# Editing a minibinder against a Corynebacterium acyl-CoA thioesterase

The target is an acyl-CoA thioesterase from Corynebacterium: MSVENDTRPYSVTMPTRWSDFDQYGHVNNTKYLDYAQDARFRWGLEELGGQQFPMSVVRTMSVDFLRPLRPDTTHVIVDTEIIRLGRTSYTLNQTIRDQRGDIAAEVKTVMVVVDSATQRPSELTAANRKMLAPYVIDELIEVAEGDDNTGENGSTGGSD

The starting design is a 64-residue minibinder: SLRINDREFRYLMREHREQLAEVRDILANPEKYGGPLTPAQEAYLKGAVPRLKNHMKIIRRMHQ

Two binder helices lie across the site. One stretch of the target supplies P15 on a strand, T16 and R17 in a loop, W18 in a helix and F21 just beyond. Another supplies the loop from P71 to T74, which leads into H75.

Every structure and outcome here is computed, and none has been tested at the bench. Each step edits the current lead, the best design so far, and is compared with it. Target residues are labelled as such; all others belong to the binder.

## The two helices and their partners

Q: What does E15→V/E22→R do to the starting design?

A: It is expected to reduce affinity. V15 rests on target P15 as the glutamate did, but R22 loses the salt bridge to target R17 and the hydrogen bond to target W18. Placing a positive charge beside an arginine is the likelier problem, though the edits are not separated.

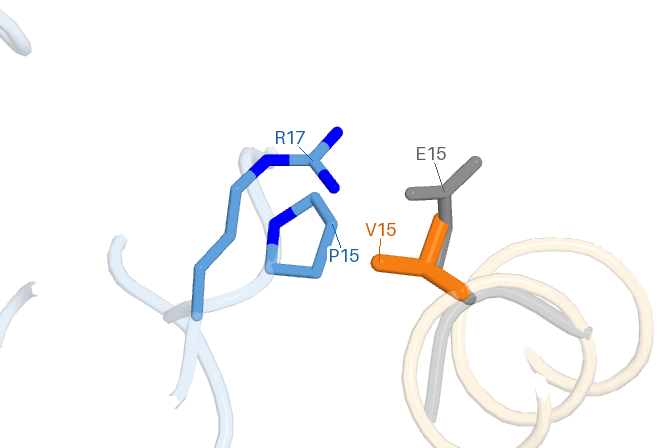
E15→V near target P15 and R17, with the old side chain gray, the new one orange and target residues blue. Here and below, any dashes link polar atoms that lie close in one sampled model; the description keeps to bonds found in a majority of the models.

Q: How does H16→S/H55→T fare?

A: Predicted binding is far weaker. H16 hydrogen-bonds to the backbone of target T74, while H55 bonds to the backbone of target P71 and lies against target F21, D72, T73 and T74. The replacements seem too short: S16 has no stable partner, and T55 keeps only target T74.

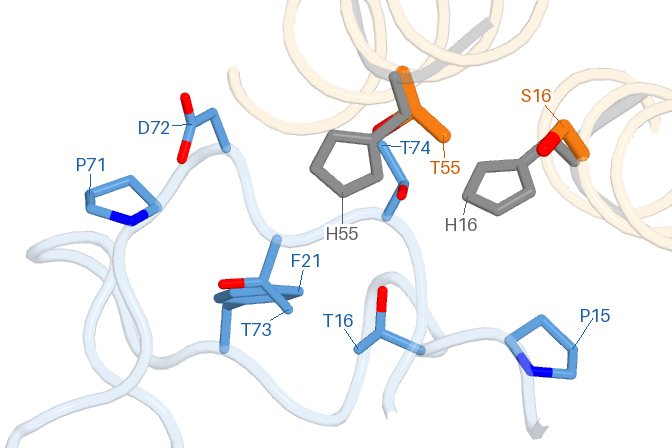
H16→S/H55→T with target P15, T16, F21 and the P71 to T74 loop.

Q: What about E22→D/I59→F?

A: The pair is predicted to be severely damaging. It shortens the acid that reaches target R17 and enlarges the side chain against target T74. The binder can no longer be placed reliably, so there are no new contacts to explain the result.

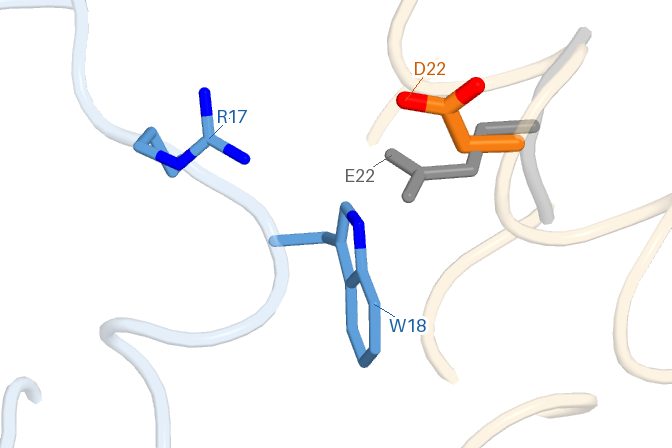
E22→D beside target R17 and W18.

## Around the target's tryptophan and out to the rim

Q: What happens with Q41→E in helix 2?

A: This edit is expected to enhance affinity, and it joins the current lead. Neither side chain holds a lasting contact with the target, although nearby Y44 now leans on target D22. The added negative charge may act indirectly; the contacts offer no clear reason.

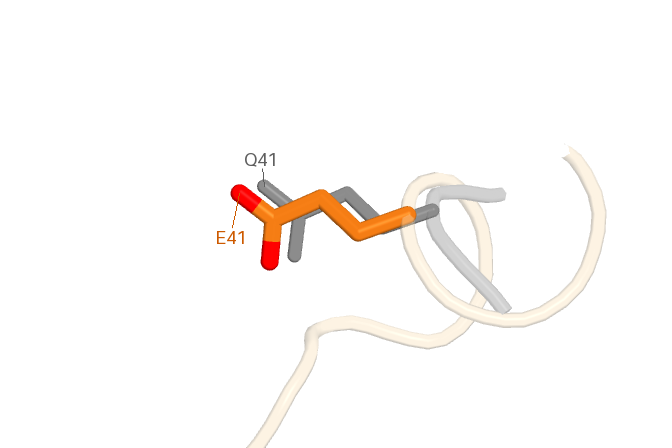
Q41→E, with no target residue close enough to be drawn.

Q: What is the effect of removing a side chain with L45→G?

A: It is predicted to be neutral, and the lead keeps L45. The leucine's contact with target W18 vanishes, and E22 and Y44 lose some packing, but A48 now meets the tryptophan and may compensate.

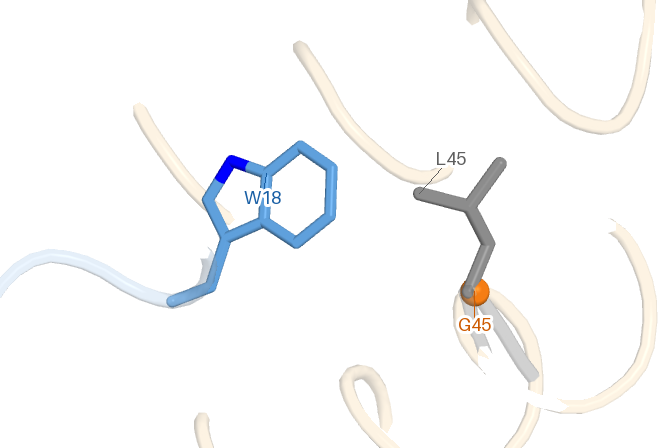
L45→G next to target W18.

Q: And a small polar residue there, L45→S?

A: Predicted binding is about the same, so the lead stands. Serine only grazes target W18, and A48 again comes into contact. This side of the ring apparently does not depend on a large side chain at position 45.

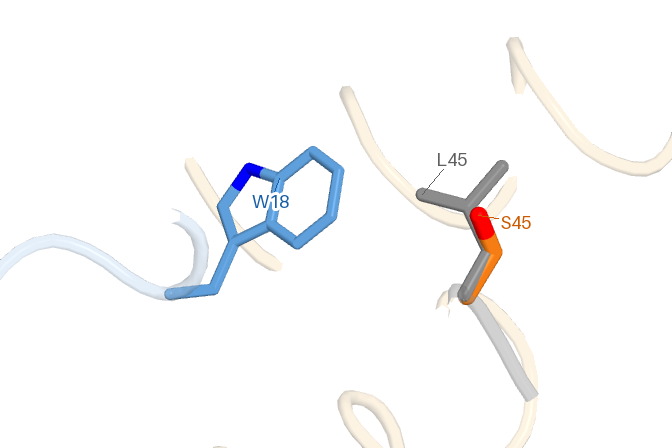
L45→S next to target W18.

Q: How does N54→A compare?

A: It is predicted to be tolerated, but is not carried forward. N54 just brushes target D72 and alanine has no regular partner, so there is probably little to lose.

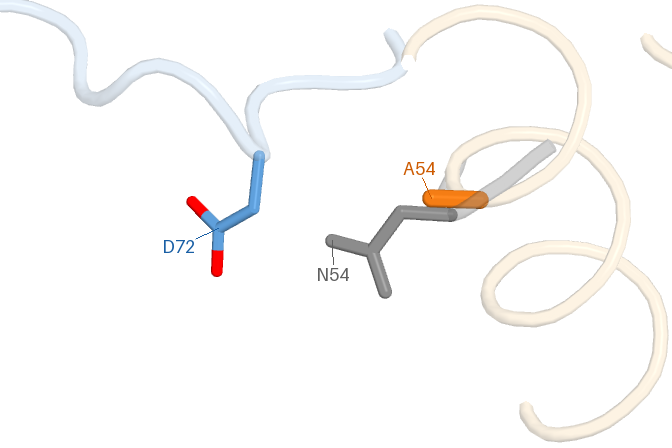
N54→A near target D72.

Q: What does Q19→H do in helix 1?

A: It is expected to reduce affinity sharply. Q19 hydrogen-bonds to the backbone of target T16 and W18. Histidine still sits against target R17 and W18, and even bonds to the arginine, but the backbone bonds are gone. Glutamine's flexible amide can both donate and accept, likely in a geometry the rigid ring cannot copy.

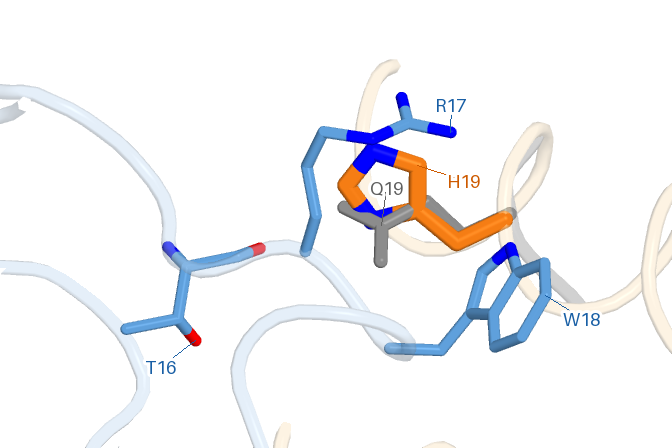
Q19→H with target T16, R17 and W18.

Q: What follows from V23→T?

A: Predicted binding is much weaker. Both residues contact target W18, and Y44 slips off target D22, a small change for so large an effect. Threonine swaps a methyl for a hydroxyl, so one plausible cost is burying a polar group against the indole ring.

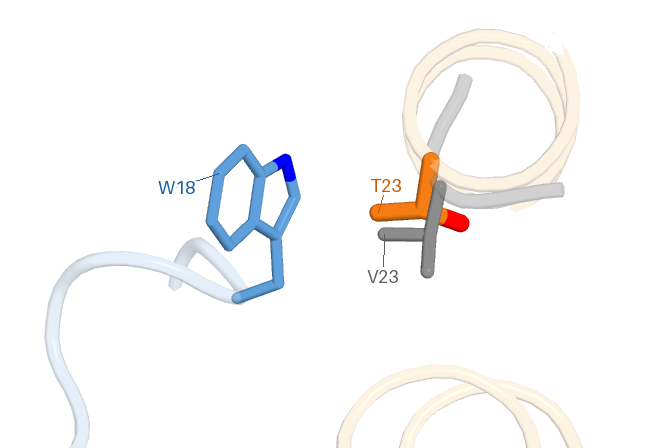
V23→T against target W18.

Q: How does Q19→M/E22→R turn out?

A: It is predicted to be highly deleterious. Methionine stays against target R17 and W18 but cannot make glutamine's backbone bonds, and R22 gives up the glutamate's hold on target W18. The binder also shifts, and H16 and I26 lose packing. Either edit could contribute.

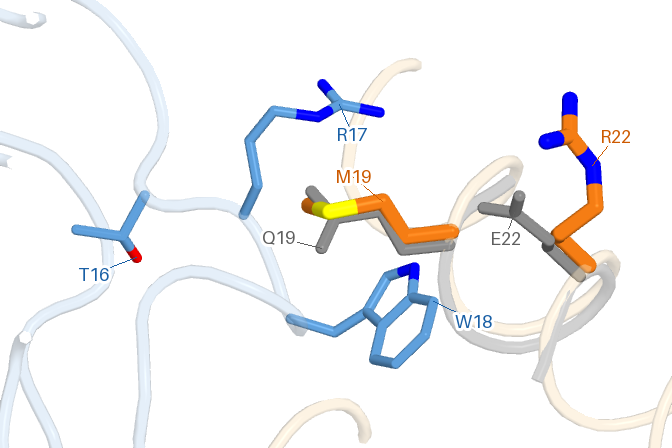
Q19→M/E22→R with target T16, R17 and W18.

Q: What about L2→E, near the binder's N-terminus?

A: The edit is predicted to be neutral, and L2 stays. Leucine lies along target R100. Glutamate might seem a natural partner for that arginine, yet it makes only glancing contact and no salt bridge.

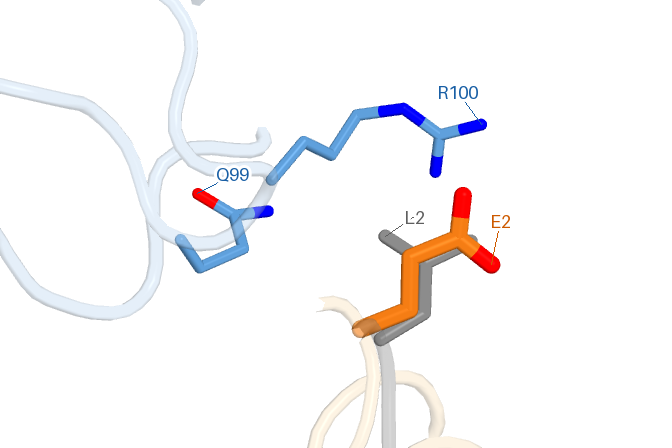
L2→E near target Q99 and R100.

Q: What does I26→Q/K57→A bring?

A: It is predicted to be beneficial, and both edits join E41 in the current lead. Q26 touches target W18 more lightly than isoleucine did, and position 57 has no consistent target contact before or after. The contacts do not explain the gain. Alanine's preference for helices might help, but neither edit can be credited from this step.

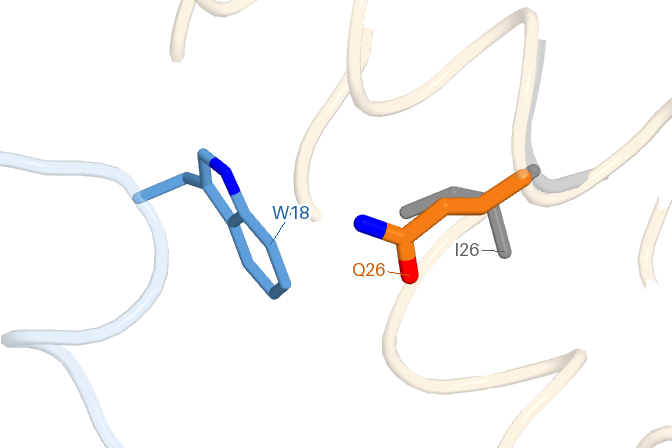
I26→Q beside target W18.

Q: What happens with Q26→I/Y44→F?

A: Predicted binding is weaker. I26 regains its contact with target W18, and F44 nestles against target W18, F21 and D22. Without the tyrosine hydroxyl, however, the bonds to the backbone of target W18 and F21 disappear, and L52 also leaves the tryptophan. The cost could come from either edit.

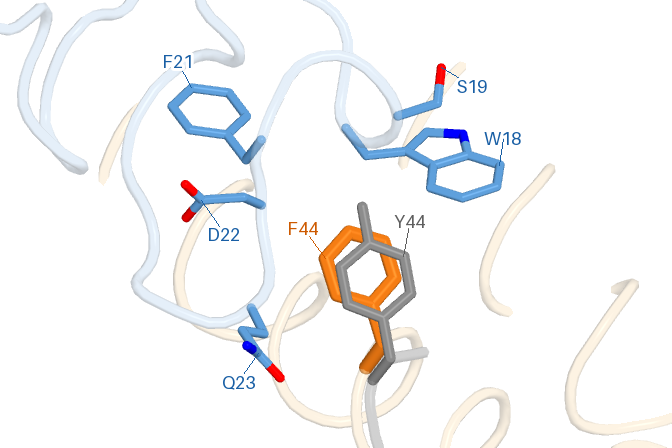
Y44→F among target W18, S19, F21, D22 and Q23.

Q: And Y44→M on its own?

A: It is predicted to be tolerated, with no gain, so Y44 remains. Methionine loses the same backbone bonds and only skims target W18, F21 and Q23, while A48 picks up contact with the tryptophan. Those bonds therefore look dispensable, a caution against blaming them alone for the previous step.

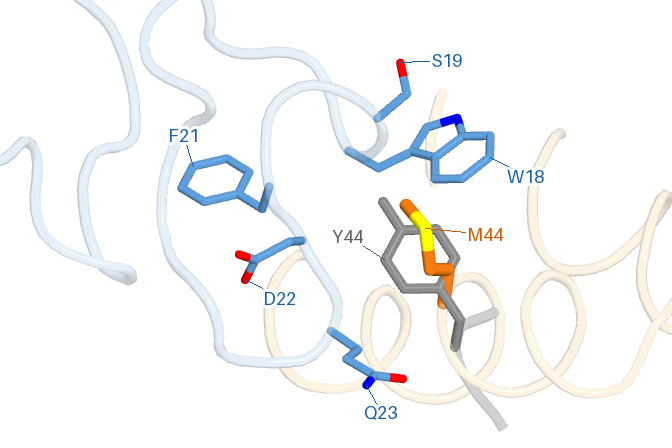
Y44→M among target W18, S19, F21, D22 and Q23.

## Along the target's T74 loop and P15 strand

Q: What is the outcome of H16→Y/M62→F?

A: It is expected to reduce affinity greatly. Y16 keeps the backbone bond to target T74, adds a bond to target T16 and reaches target P15. F62, meanwhile, loses methionine's contacts with target H75 and Q99. That loss may dominate, or the larger tyrosine may fit less well than its contacts suggest.

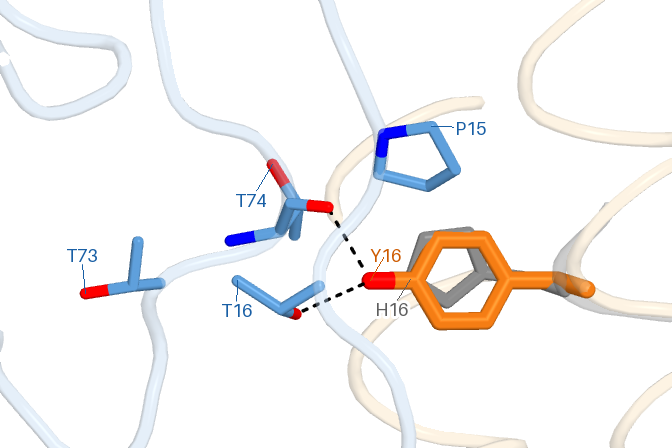
H16→Y with target P15, T16, T73 and T74.

Q: How does I58→S fare?

A: It is predicted to be deleterious. Isoleucine covers target D72 and T74, whereas serine scarcely reaches the threonine. Polar residues still offer carbon surface, and this loop seems to benefit from a nonpolar side chain resting on it.

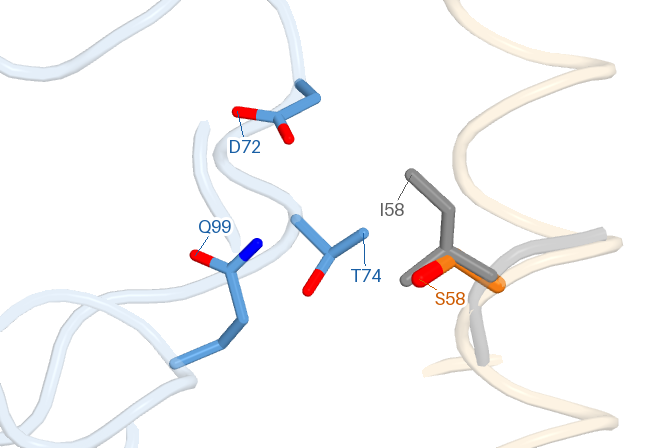
I58→S near target D72, T74 and Q99.

Q: What does E8→P/E22→R do?

A: Predicted binding is far weaker. P8 drops a faint contact with target T13, and R22 loses both target R17 and W18. E15 forms a salt bridge to target R17 instead, without rescuing the design. Proline, which lacks a backbone NH, may also disturb helix 1.

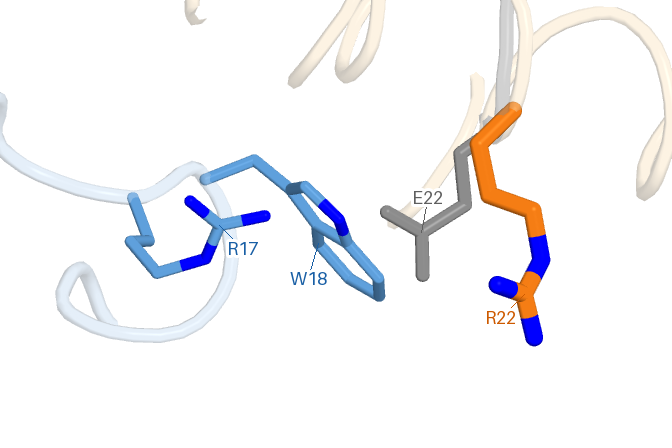
E22→R beside target R17 and W18.

Q: What about Y11→W/E22→Q?

A: The pair is predicted to be damaging. W11 spreads from target P15 onto target T13 and M14. Q22 keeps the hydrogen bond to target W18 but loses its packing there and the salt bridge to target R17, which E15 takes over. The missing charge is a reasonable suspect, though the tryptophan is not tested alone.

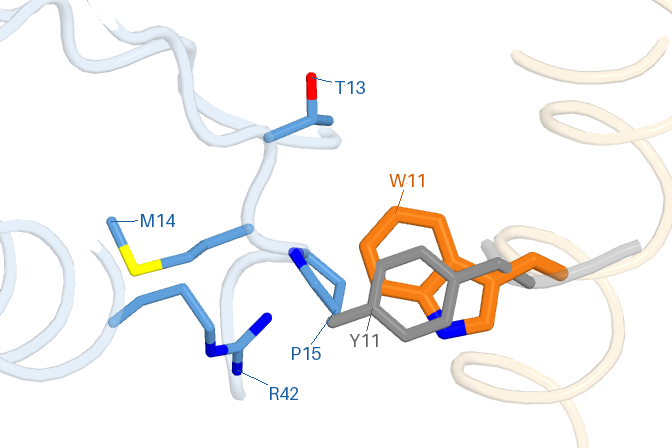
Y11→W with target T13, M14, P15 and R42.

Q: What results from H16→V/L45→M?

A: It is expected to reduce affinity. M45 stays on target W18, and A48 and R51 gain contacts there, but V16 loses the histidine's bond and packing at target T74. Since position 45 tolerates glycine and serine, H16→V is the more probable cause.

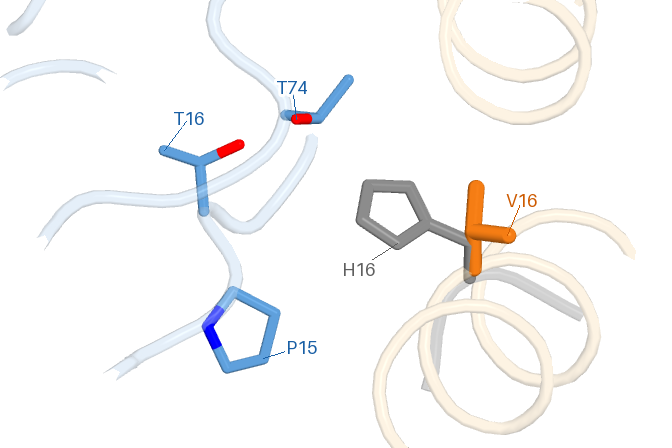
H16→V near target P15, T16 and T74.

## The whole interface

The best design overall carries Q41→E/I26→Q/K57→A: SLRINDREFRYLMREHREQLAEVRDQLANPEKYGGPLTPAEEAYLKGAVPRLKNHMAIIRRMHQ

Its predicted binding is far stronger than that of the starting design, and its interface is modelled with confidence.

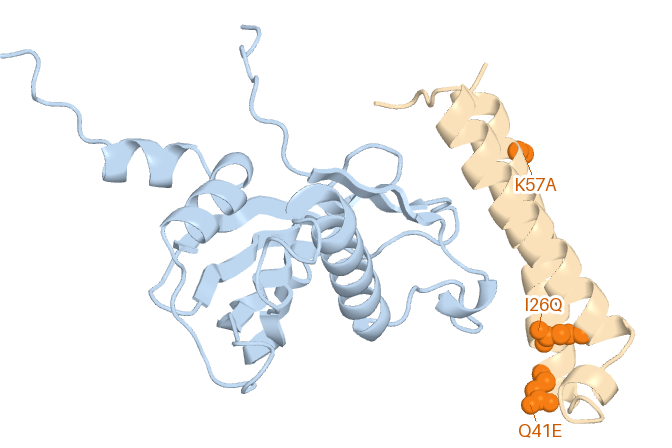
The final complex, with the target pale blue, the binder pale orange and the side chains changed by Q41→E/I26→Q/K57→A as orange spheres.

The predictions favor a binder that surrounds target W18 and grips the backbone beside it. The clearest evidence supports a glutamine amide at position 19 and a nonpolar valine at 23. Glutamate at 22 appears to suit target R17 and W18, although every replacement there comes with a second edit.

At the target's T74 loop, they favor a hydrophobic side chain at 58 and, judging from paired edits, histidines at 16 and 55 that reach the backbone. I59 and M62 are sensible to keep on similarly indirect evidence. Positions 2, 44, 45 and 54 have some freedom, and the predicted gains come from the margins, through E41 and the Q26/A57 pair.

The changes to avoid are those that break the backbone bonds at 19, put a small polar residue at 23 or 58, shorten the histidines, or remove or reverse the charge at 22.